Side chains at the interface between a nanobody and a DUF4325 protein

The target was a DUF4325 domain-containing protein from Hydrogenothermaceae, possibly a single domain of a longer chain. Its binding site combined loops with the ends of neighbouring helices. No experiments were involved: all structures and outcomes were computed, and effects on binding are predictions.

Target sequence: MVVIKVKEIFNQDMLGSRENGLILRQKVEEELSRSSIVVIDFEGIDLTTQGFVDEFIGVLIREKGLDFVREHIKIKNASDFVKLIIQLVISYSKKAA

Starting nanobody: QVQLQESGGGLVQSGGSLRLSCAASRNSVTLNWMGWYRQAPGNQRELVASILGATLTSYVDSVKGRFTISRDIAENTVYLQMNSLNPEDTAVYYCKGAVIRIDSFQSYWGKGTQVTVSS

Backbone model:
Amino acid sequence: MVVIKVKEIFNQDMLGSRENGLILRQKVEEELSRSSIVVIDFEGIDLTTQGFVDEFIGVLIREKGLDFVREHIKIKNASDFVKLIIQLVISYSKKAA
Amino acid sequence: QVQLQESGGGLVQSGGSLRLSCAASRNSVTLNWMGWYRQAPGNQRELVASILGATLTSYVDSVKGRFTISRDIAENTVYLQMNSLNPEDTAVYYCKGAVIRIDSFQSYWGKGTQVTVSS
């Protein structure tokens, strides 16, 4: 099990852009080559854009499937608003997959 | 370009109430997210309460049931009603507002207002 602390990567309390989403996704993919479970810790992140979340997890769902993401990727300490955005992206990404 | 002005801080006895206000400058862009943070001496600044749009609110557990965030969109103002205050609520309280764009944020901090709760 590996924990990625999002605040340590970006040092911001609000995260936007697909470029930053790609950075997080690449880190997750790297850690998944070494561990069966990656925990993504959103402590200190108050809000994200939908584009950030889509690039980091929406793309993973569409490429690898929802069951893979549910089994191997865990989200913790997300604010209510970050949770809502993640749920939205998961919802539309599983339809497209 | 957006200026945030907090008011309503002060000294209050434990169990008391305060109402904080944070007004954004007139004719500024509409802030679609606003939040209250606090920073006690020796601690990191922490988000306490936030509101998205007019009605979607979030609170940290330590203030749930005691604090209420609300806003007046027409006046570009956010409020924090703080009830049942205890000395652990003592901090400088900062307002933060943000314009959420498609793939970015622009955010603004107020200068802070001191809240002191005596035992």
């Amino acid at each position: 099990m590996v924990v990625i602390k999002v605040k340590e990567i970006f040092n911001q309390d609000m995260l936007g852009s697909r470029e930053n989403g790609l950075i997080l996704r690449q880190k997750v993919e790297e850690e998944l080559s070494r561990s069966s479970i990656v925990v993504i810790d959103f402590e200190g992140i108050d809000l994200t854009t939908q584009g950030f979340v889509d690039e980091f997890i929406g793309v993973l769902i569409r490429e690898k499937g929802l069951d893979f993401v549910r089994e191997h990727i865990k989200i913790k300490n997300a604010s209510d608003f970050v949770k809502l955005i993640i749920q939205l992206v998961i919802s539309y990404s599983k339809k497209a997959a | 370009q957006v200026q945030l002005q907090e008011s309503g801080g002060g000294l209050v006895q434990s169990g008391g109430s305060l109402r904080l206000s944070c007004a954004a400058s007139r004719n500024s862009v509409t802030l679609n997210w606003m939040g209250w943070y606090r920073q006690a001496p020796g601690n990191q600044r922490e988000l306490v309460a936030s509101i998205l749009g007019a009605t979607l609110t979030s609170y940290v557990d330590s203030v749930k049931g005691r604090f209420t965030i609300s806003r007046d969109i027409a006046e570009n103002t956010v409020y924090l009603q703080m009830n049942s205050l205890n000395p652990e609520d003592t901090a400088v309280y900062y307002c933060k507002g943000a314009v959420i764009r498609i793939d970015s944020f622009q955010s603004y901090w107020g200068k802070g207002t001191q809240v002191t709760v005596s035992s």

Residues are numbered sequentially along each chain, not by an antibody scheme, and all mutations were in the binder. At the start, binder Trp33 in CDR1 lay against target Met14, Leu47 and Phe81, while CDR2 also covered Phe81. CDR3 ran along the target from Asp13 to Arg18 and past Thr49, and framework residues met target Asp46.

The first variant was Phe105Trp in CDR3, where the phenylalanine rested on target Met14, Leu15, Leu47, Thr48 and Thr49. The calculation showed no real preference, and the starting design was retained. Tryptophan hydrogen-bonded to the Met14 backbone but packed only on that residue. New hydrogen bonds, including some from binder Ile102, may have offset the lost packing.

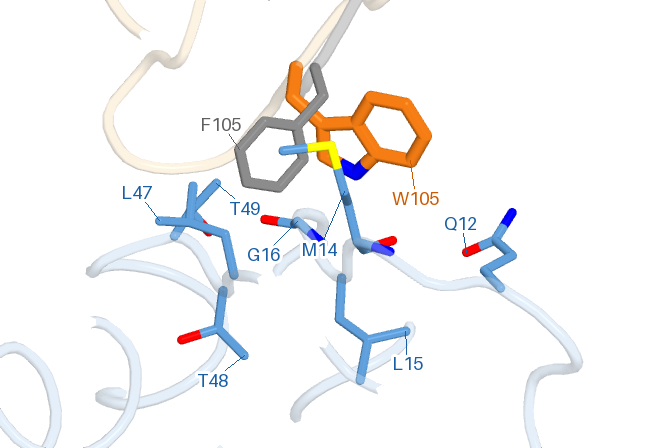
Phe105Trp near target Met14, Leu15, Leu47 and Thr49, with the old side chain gray, the new one orange and target residues blue. Only one of the repeated predictions is pictured each time, with dashes for its possible hydrogen bonds; some don't hold up in repeat predictions, and the text doesn't count them.

Ile102Asp replaced a CDR3 residue that only grazed target Thr49. The predicted effect was positive, and this became the best design so far. Aspartate found no steady partner, and some contacts elsewhere disappeared, so the contacts do not explain the gain. A charged group may simply suit an exposed position better.

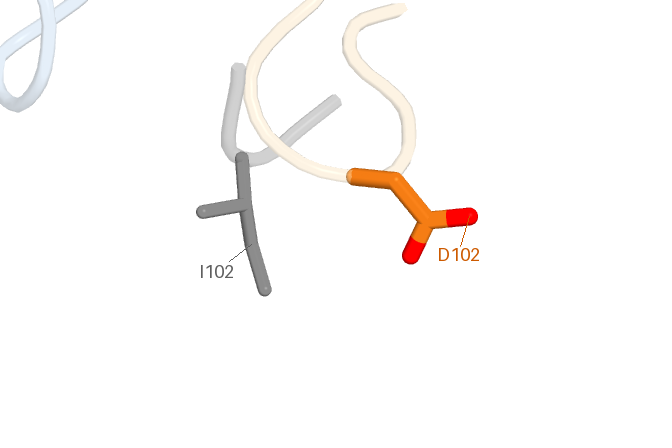
Ile102Asp, with the old binder superimposed on the new pose and no target residue close enough to draw.

Trp33Tyr/Ser104Asp changed the CDR1 ring lying on target Met14, Leu47 and Phe81, along with a CDR3 serine at the edge of target Gly16 and Thr49. This variant was expected to be a stronger binder, and both mutations were carried forward. Tyrosine kept the same partners, while Asp104 packed against Gly16 and hydrogen-bonded to its backbone. Carboxylates pair well with exposed backbone NH groups, although neither mutation could be credited separately.

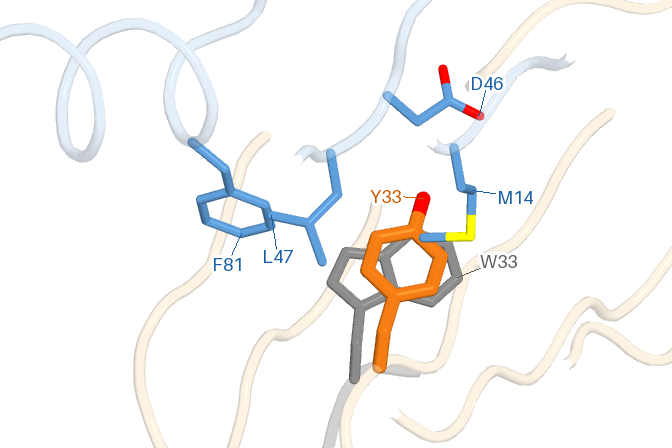
Trp33Tyr beside target Met14, Asp46, Leu47 and Phe81.

Arg101Gly removed a CDR3 side chain that had no lasting contact with the target. The mutation was expected to hurt and was set aside. Binder Asp102 gained backbone hydrogen bonds with target Gln50 and Gly51, but Asp103, Asp104 and Phe105 each lost a contact. Flexible glycine probably let the loop settle differently, showing how a residue can matter without touching the target.

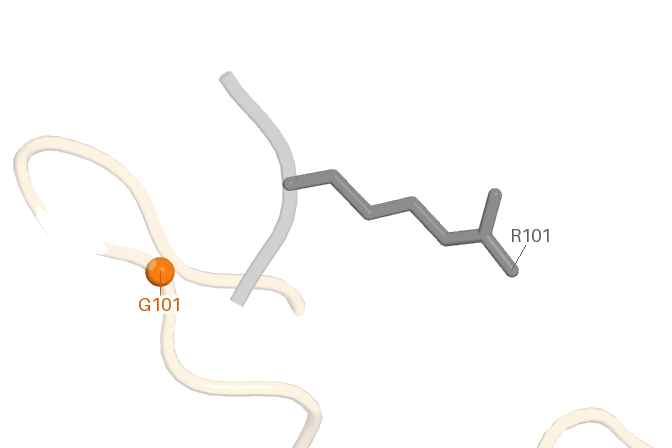
Arg101Gly, with the old binder overlaid on the new pose and no target residue within drawing range.

In Ile51Phe/Asp103Leu, the CDR2 isoleucine had only brushed target Phe81, whereas the CDR3 aspartate hydrogen-bonded to target Ser17, Thr49 and the Arg18 backbone. The modelled interface deteriorated, and the pair was dropped. Phe51 stayed marginal. Leu103 kept the backbone pairing with Ser17 and packed on Arg18 but lost the other hydrogen bonds, a plausible cost of placing a hydrocarbon among polar groups.

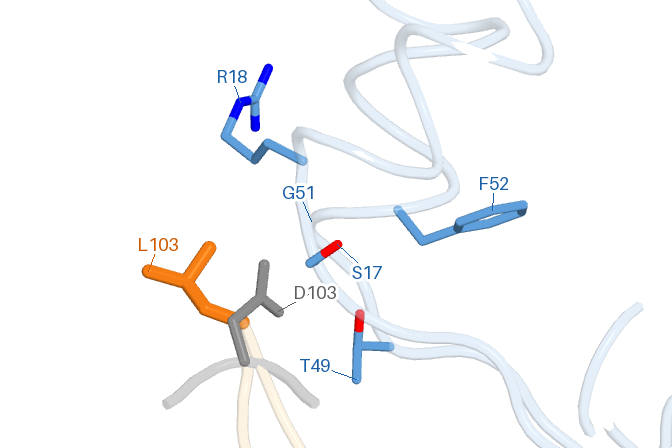
Asp103Leu among target Ser17, Arg18, Thr49, Gly51 and Phe52.

Ser50Phe/Ile51Lys/Lys96Asn altered two CDR2 residues on the fringe of target Phe81, plus the CDR3 lysine that formed a salt bridge with target Asp13 and leaned on Met14. The calculation strongly disfavored this variant, which was discarded. No reliable pose emerged, so its contacts could not be read. Loss of the salt bridge, crowding by phenylalanine and a charge at a normally inward-facing position were all possible causes.

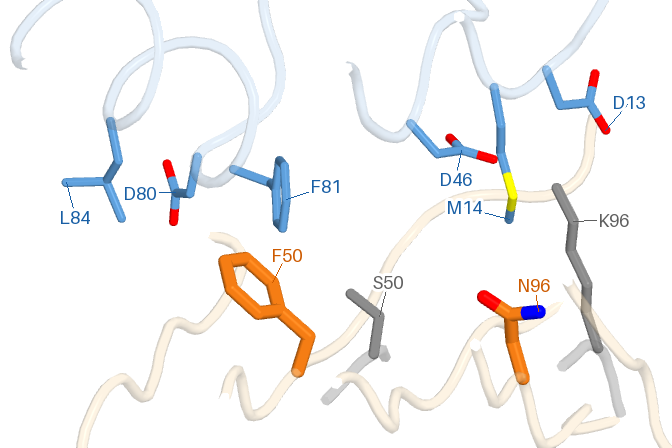
Lys96Asn and Ser50Phe, with target Asp13, Met14, Asp46 and Phe81 among the residues shown.

Next came Gly53Asn/Asp104Ser/Ser107Tyr. Gly53 in CDR2 had no steady partner, Asp104 held the backbone of target Gly16, and Ser107 in CDR3 scarcely reached target Met14. A weaker binder was expected, so the best design so far stood. Tyr107 packed on Met14 and Asn53 made no stable contact, while Ser104 lost the hydrogen bond to Gly16. That loss was consistent with a useful role for Asp104, without proving it.

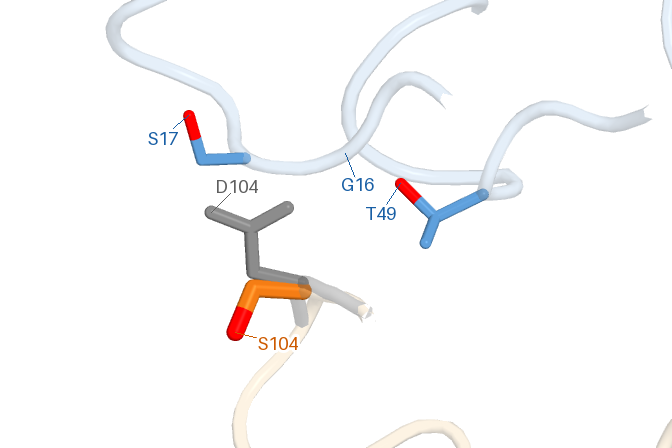
Asp104Ser next to target Gly16, Ser17 and Thr49.

Ser58Thr/Ala98Arg/Ile100Leu involved a CDR2 serine that hydrogen-bonded to target Asp80 and touched Phe81, a CDR3 alanine against target Met14, and a CDR3 isoleucine just reaching target Thr49. The predicted effect was strongly negative, and none was kept. The complex could not be modelled with confidence. Arginine may have been too large for the space beside Met14, but the other mutations could have contributed.

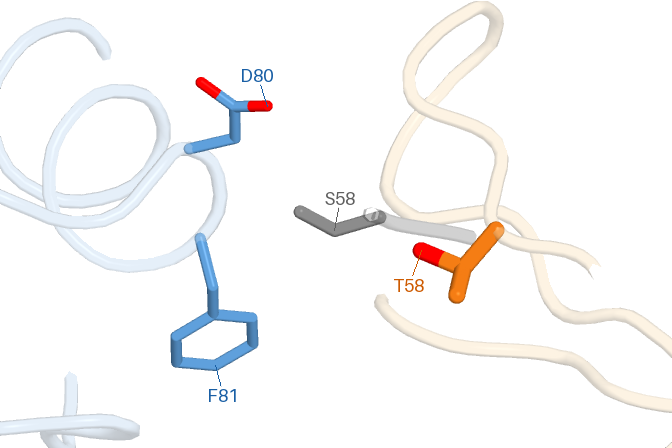
Ser58Thr near target Asp80 and Phe81.

Leu52Gly/Leu56Phe changed two CDR2 leucines, the first packed on target Leu47 and Phe81 and the second only skimming Phe81. The modelled interface deteriorated sharply, and the variant was rejected. Phe56 reached target Asp80, Phe81 and Leu84, but Gly52 had no steady contact, and binder Tyr33 lost Phe81. Extra packing at the rim apparently could not replace a leucine within the hydrophobic patch.

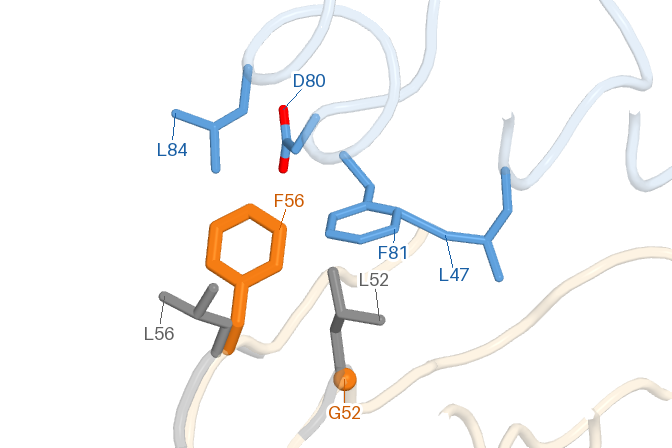
Leu56Phe and Leu52Gly with target Leu47, Asp80, Phe81 and Leu84.

Leu56Arg then changed only the leucine that skimmed target Phe81. The predicted effect was neutral, and leucine stayed. Arginine lay against target Leu84 with no other contacts changing, which suggested a tolerant position at the edge of the site.

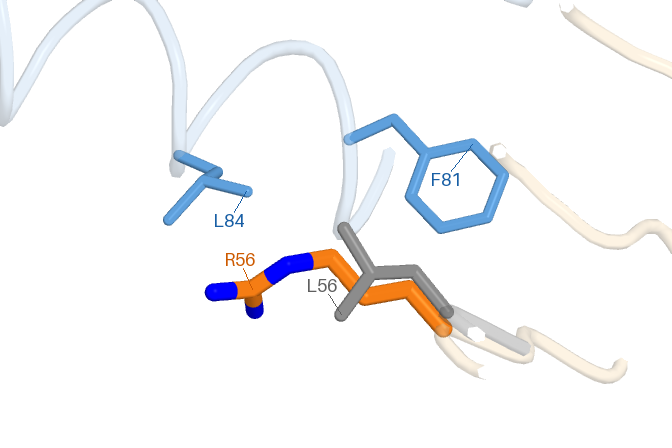
Leu56Arg alongside target Phe81 and Leu84.

Ser58Asn/Arg101Gly/Phe105Tyr combined changes to the serine bonded to target Asp80, the arginine without a steady partner, and the ring spanning target Met14 to Gly16 and Leu47 to Thr49. The calculation favored this variant, making it the best design so far. Asn58 hydrogen-bonded to target Asp46, as binder Tyr33 now did, while binder Tyr37 moved from Asp46 to target Asp13. Tyr105 gave up the Leu47 to Thr49 stretch but hydrogen-bonded to target Gln12 and the Met14 backbone. This polar network may explain the gain, though no single mutation was isolated. Arg101Gly had been disfavored alone, so it was either outweighed here or better suited to its new neighbours.

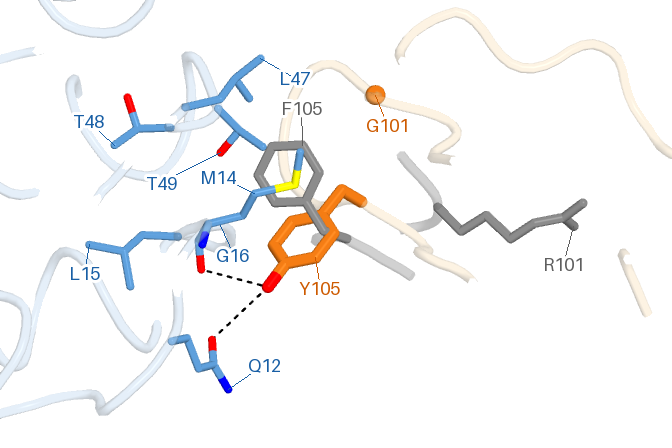
Phe105Tyr and Arg101Gly, with target Gln12, Met14, Leu15, Gly16 and Leu47 to Thr49.

Tyr33Ile/Gly101Thr replaced the tyrosine that packed on target Met14 and Leu47 and bonded to Asp46, together with the glycine lightly touching target Thr49. A much weaker binder was expected, and the pair was not adopted. Ile33 touched Met14, Leu47 and Phe81 but could not hydrogen-bond to Asp46, and binder Ile100 lost Met14. Losing the ring and its hydroxyl was a likely cause, although the branched threonine might also have strained CDR3.

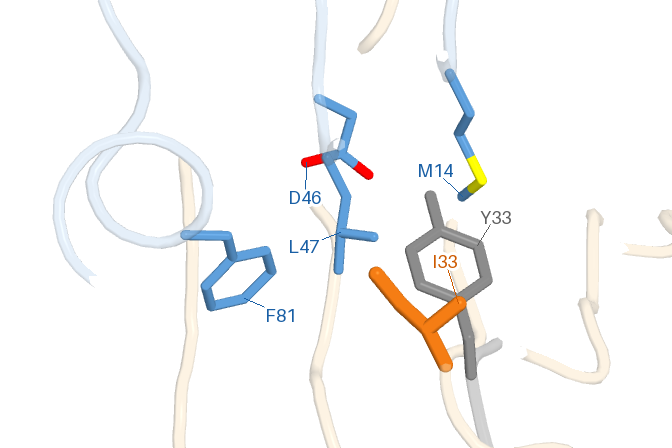
Tyr33Ile with target Met14, Asp46, Leu47 and Phe81.

Gly101Ala added a methyl group at that same slight contact with target Thr49. Predicted binding was essentially unchanged, and glycine remained. The contacts stayed as they were, implying that the loop did not strictly need glycine's flexibility.

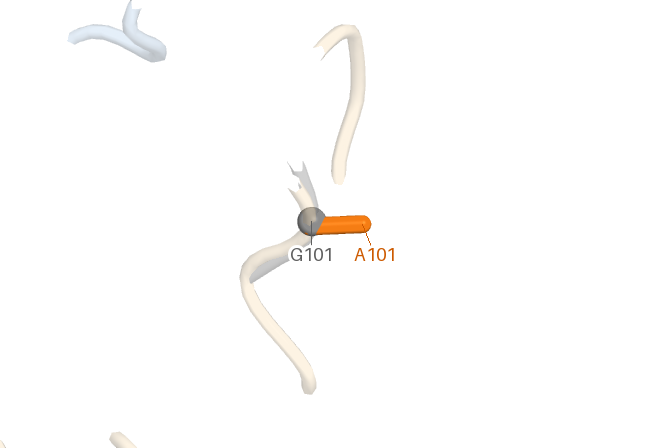
Gly101Ala, with no target residue near enough to be shown.

Asp103Tyr replaced the CDR3 residue that paired backbones with target Ser17 and also bonded to Thr49 and the Arg18 backbone. It was expected to hurt, and aspartate was retained. Tyrosine preserved the bonds to Ser17 and Thr49 and packed on target Arg18 and Gly51, but lost the bond to the Arg18 backbone. Leucine had lost it too, suggesting that a small hydrogen-bond acceptor suited this spot better than added bulk.

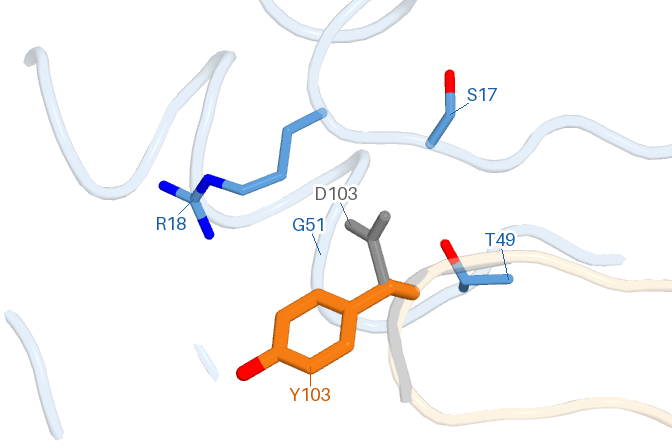
Asp103Tyr beside target Ser17, Arg18, Thr49 and Gly51.

Ile100Thr/Tyr105Asn shrank two CDR3 residues: the isoleucine now packed on target Met14 and Leu47, and the tyrosine that bonded to target Gln12 and Met14 while covering Leu15 and Gly16. The predicted effect was large and negative, so both were left out. Thr100 kept only Leu47, and Asn105 made just glancing contacts. The smaller polar side chains probably left Met14 poorly covered.

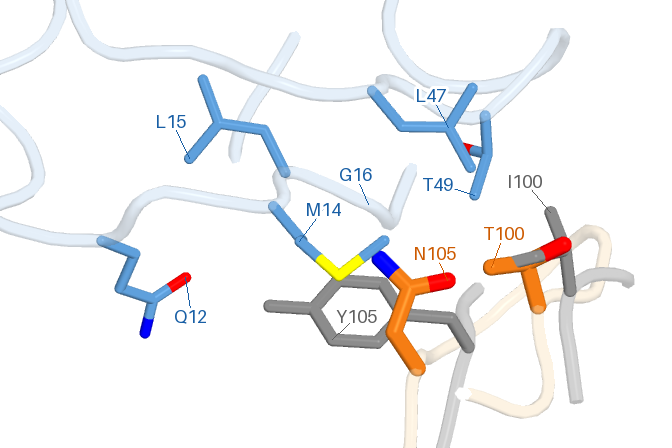
Tyr105Asn and Ile100Thr with target Gln12, Met14, Leu15, Gly16, Leu47 and Thr49.

Ser50Met/Ala98Pro/Asp104Thr changed a CDR2 serine now hydrogen-bonded to target Asp46, the alanine on target Met14, and the aspartate now resting on target Ser17. The variant was heavily disfavored by the calculation and was not kept. Its pose was too uncertain to interpret. Methionine would remove a hydroxyl from beside Asp46 and proline could distort the base of CDR3, but these remained conjectures.

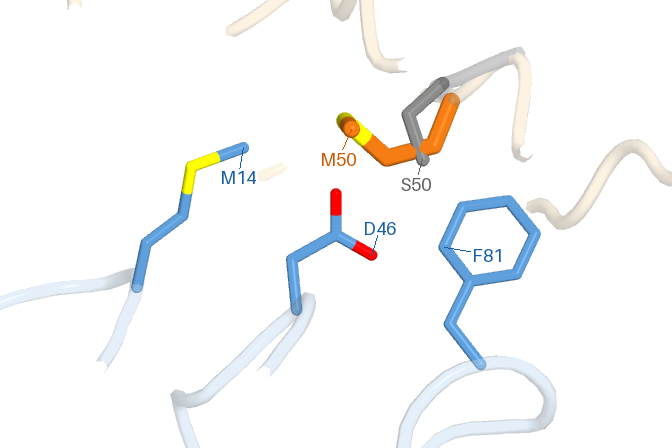
Ser50Met near target Met14, Asp46 and Phe81, with the variant superimposed on the earlier design's pose.

The best design overall therefore carried Trp33Tyr/Ser58Asn/Arg101Gly/Ile102Asp/Ser104Asp/Phe105Tyr. It was expected to be a much stronger binder than the start, and its interface was modelled with confidence.

Final nanobody: QVQLQESGGGLVQSGGSLRLSCAASRNSVTLNYMGWYRQAPGNQRELVASILGATLTNYVDSVKGRFTISRDIAENTVYLQMNSLNPEDTAVYYCKGAVIGDDDYQSYWGKGTQVTVSS

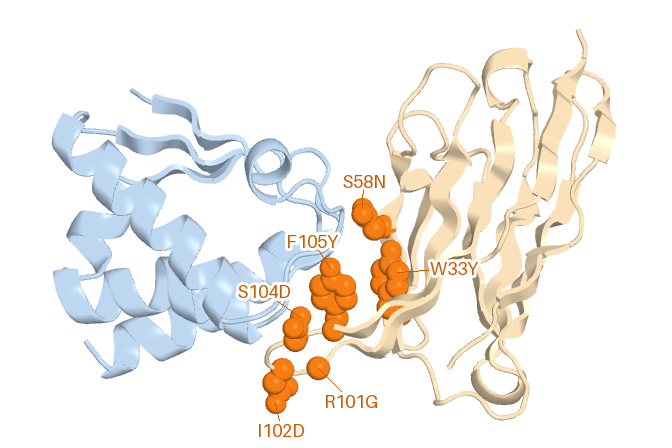
The final complex, with the target pale blue, the binder pale orange and side chains that differ from the start as orange spheres.

For this target, the predictions favored hydrophobic cover over Met14, Leu47 and Phe81, supplied by binder Tyr33, Leu52, Ala98, Ile100 and Tyr105. Around that patch they favored matched polar groups: binder Tyr33, Ser50 and Asn58 for target Asp46, binder Lys96 for target Asp13, and the Tyr105 hydroxyl near target Gln12. In CDR3 they favored aspartates at positions 102 to 104, with Asp103 engaging the target backbone at Ser17 and Arg18. Binder position 56 tolerated arginine, and position 101 accepted glycine or alanine in the final setting.

The predictions argued against bulky replacements for binder Asp103. With less certainty, because those mutations came in groups, they also argued against shrinking positions 52, 100 or 105, removing the ring at 33 or the charge at 96, and replacing the small residues at 50 and 98.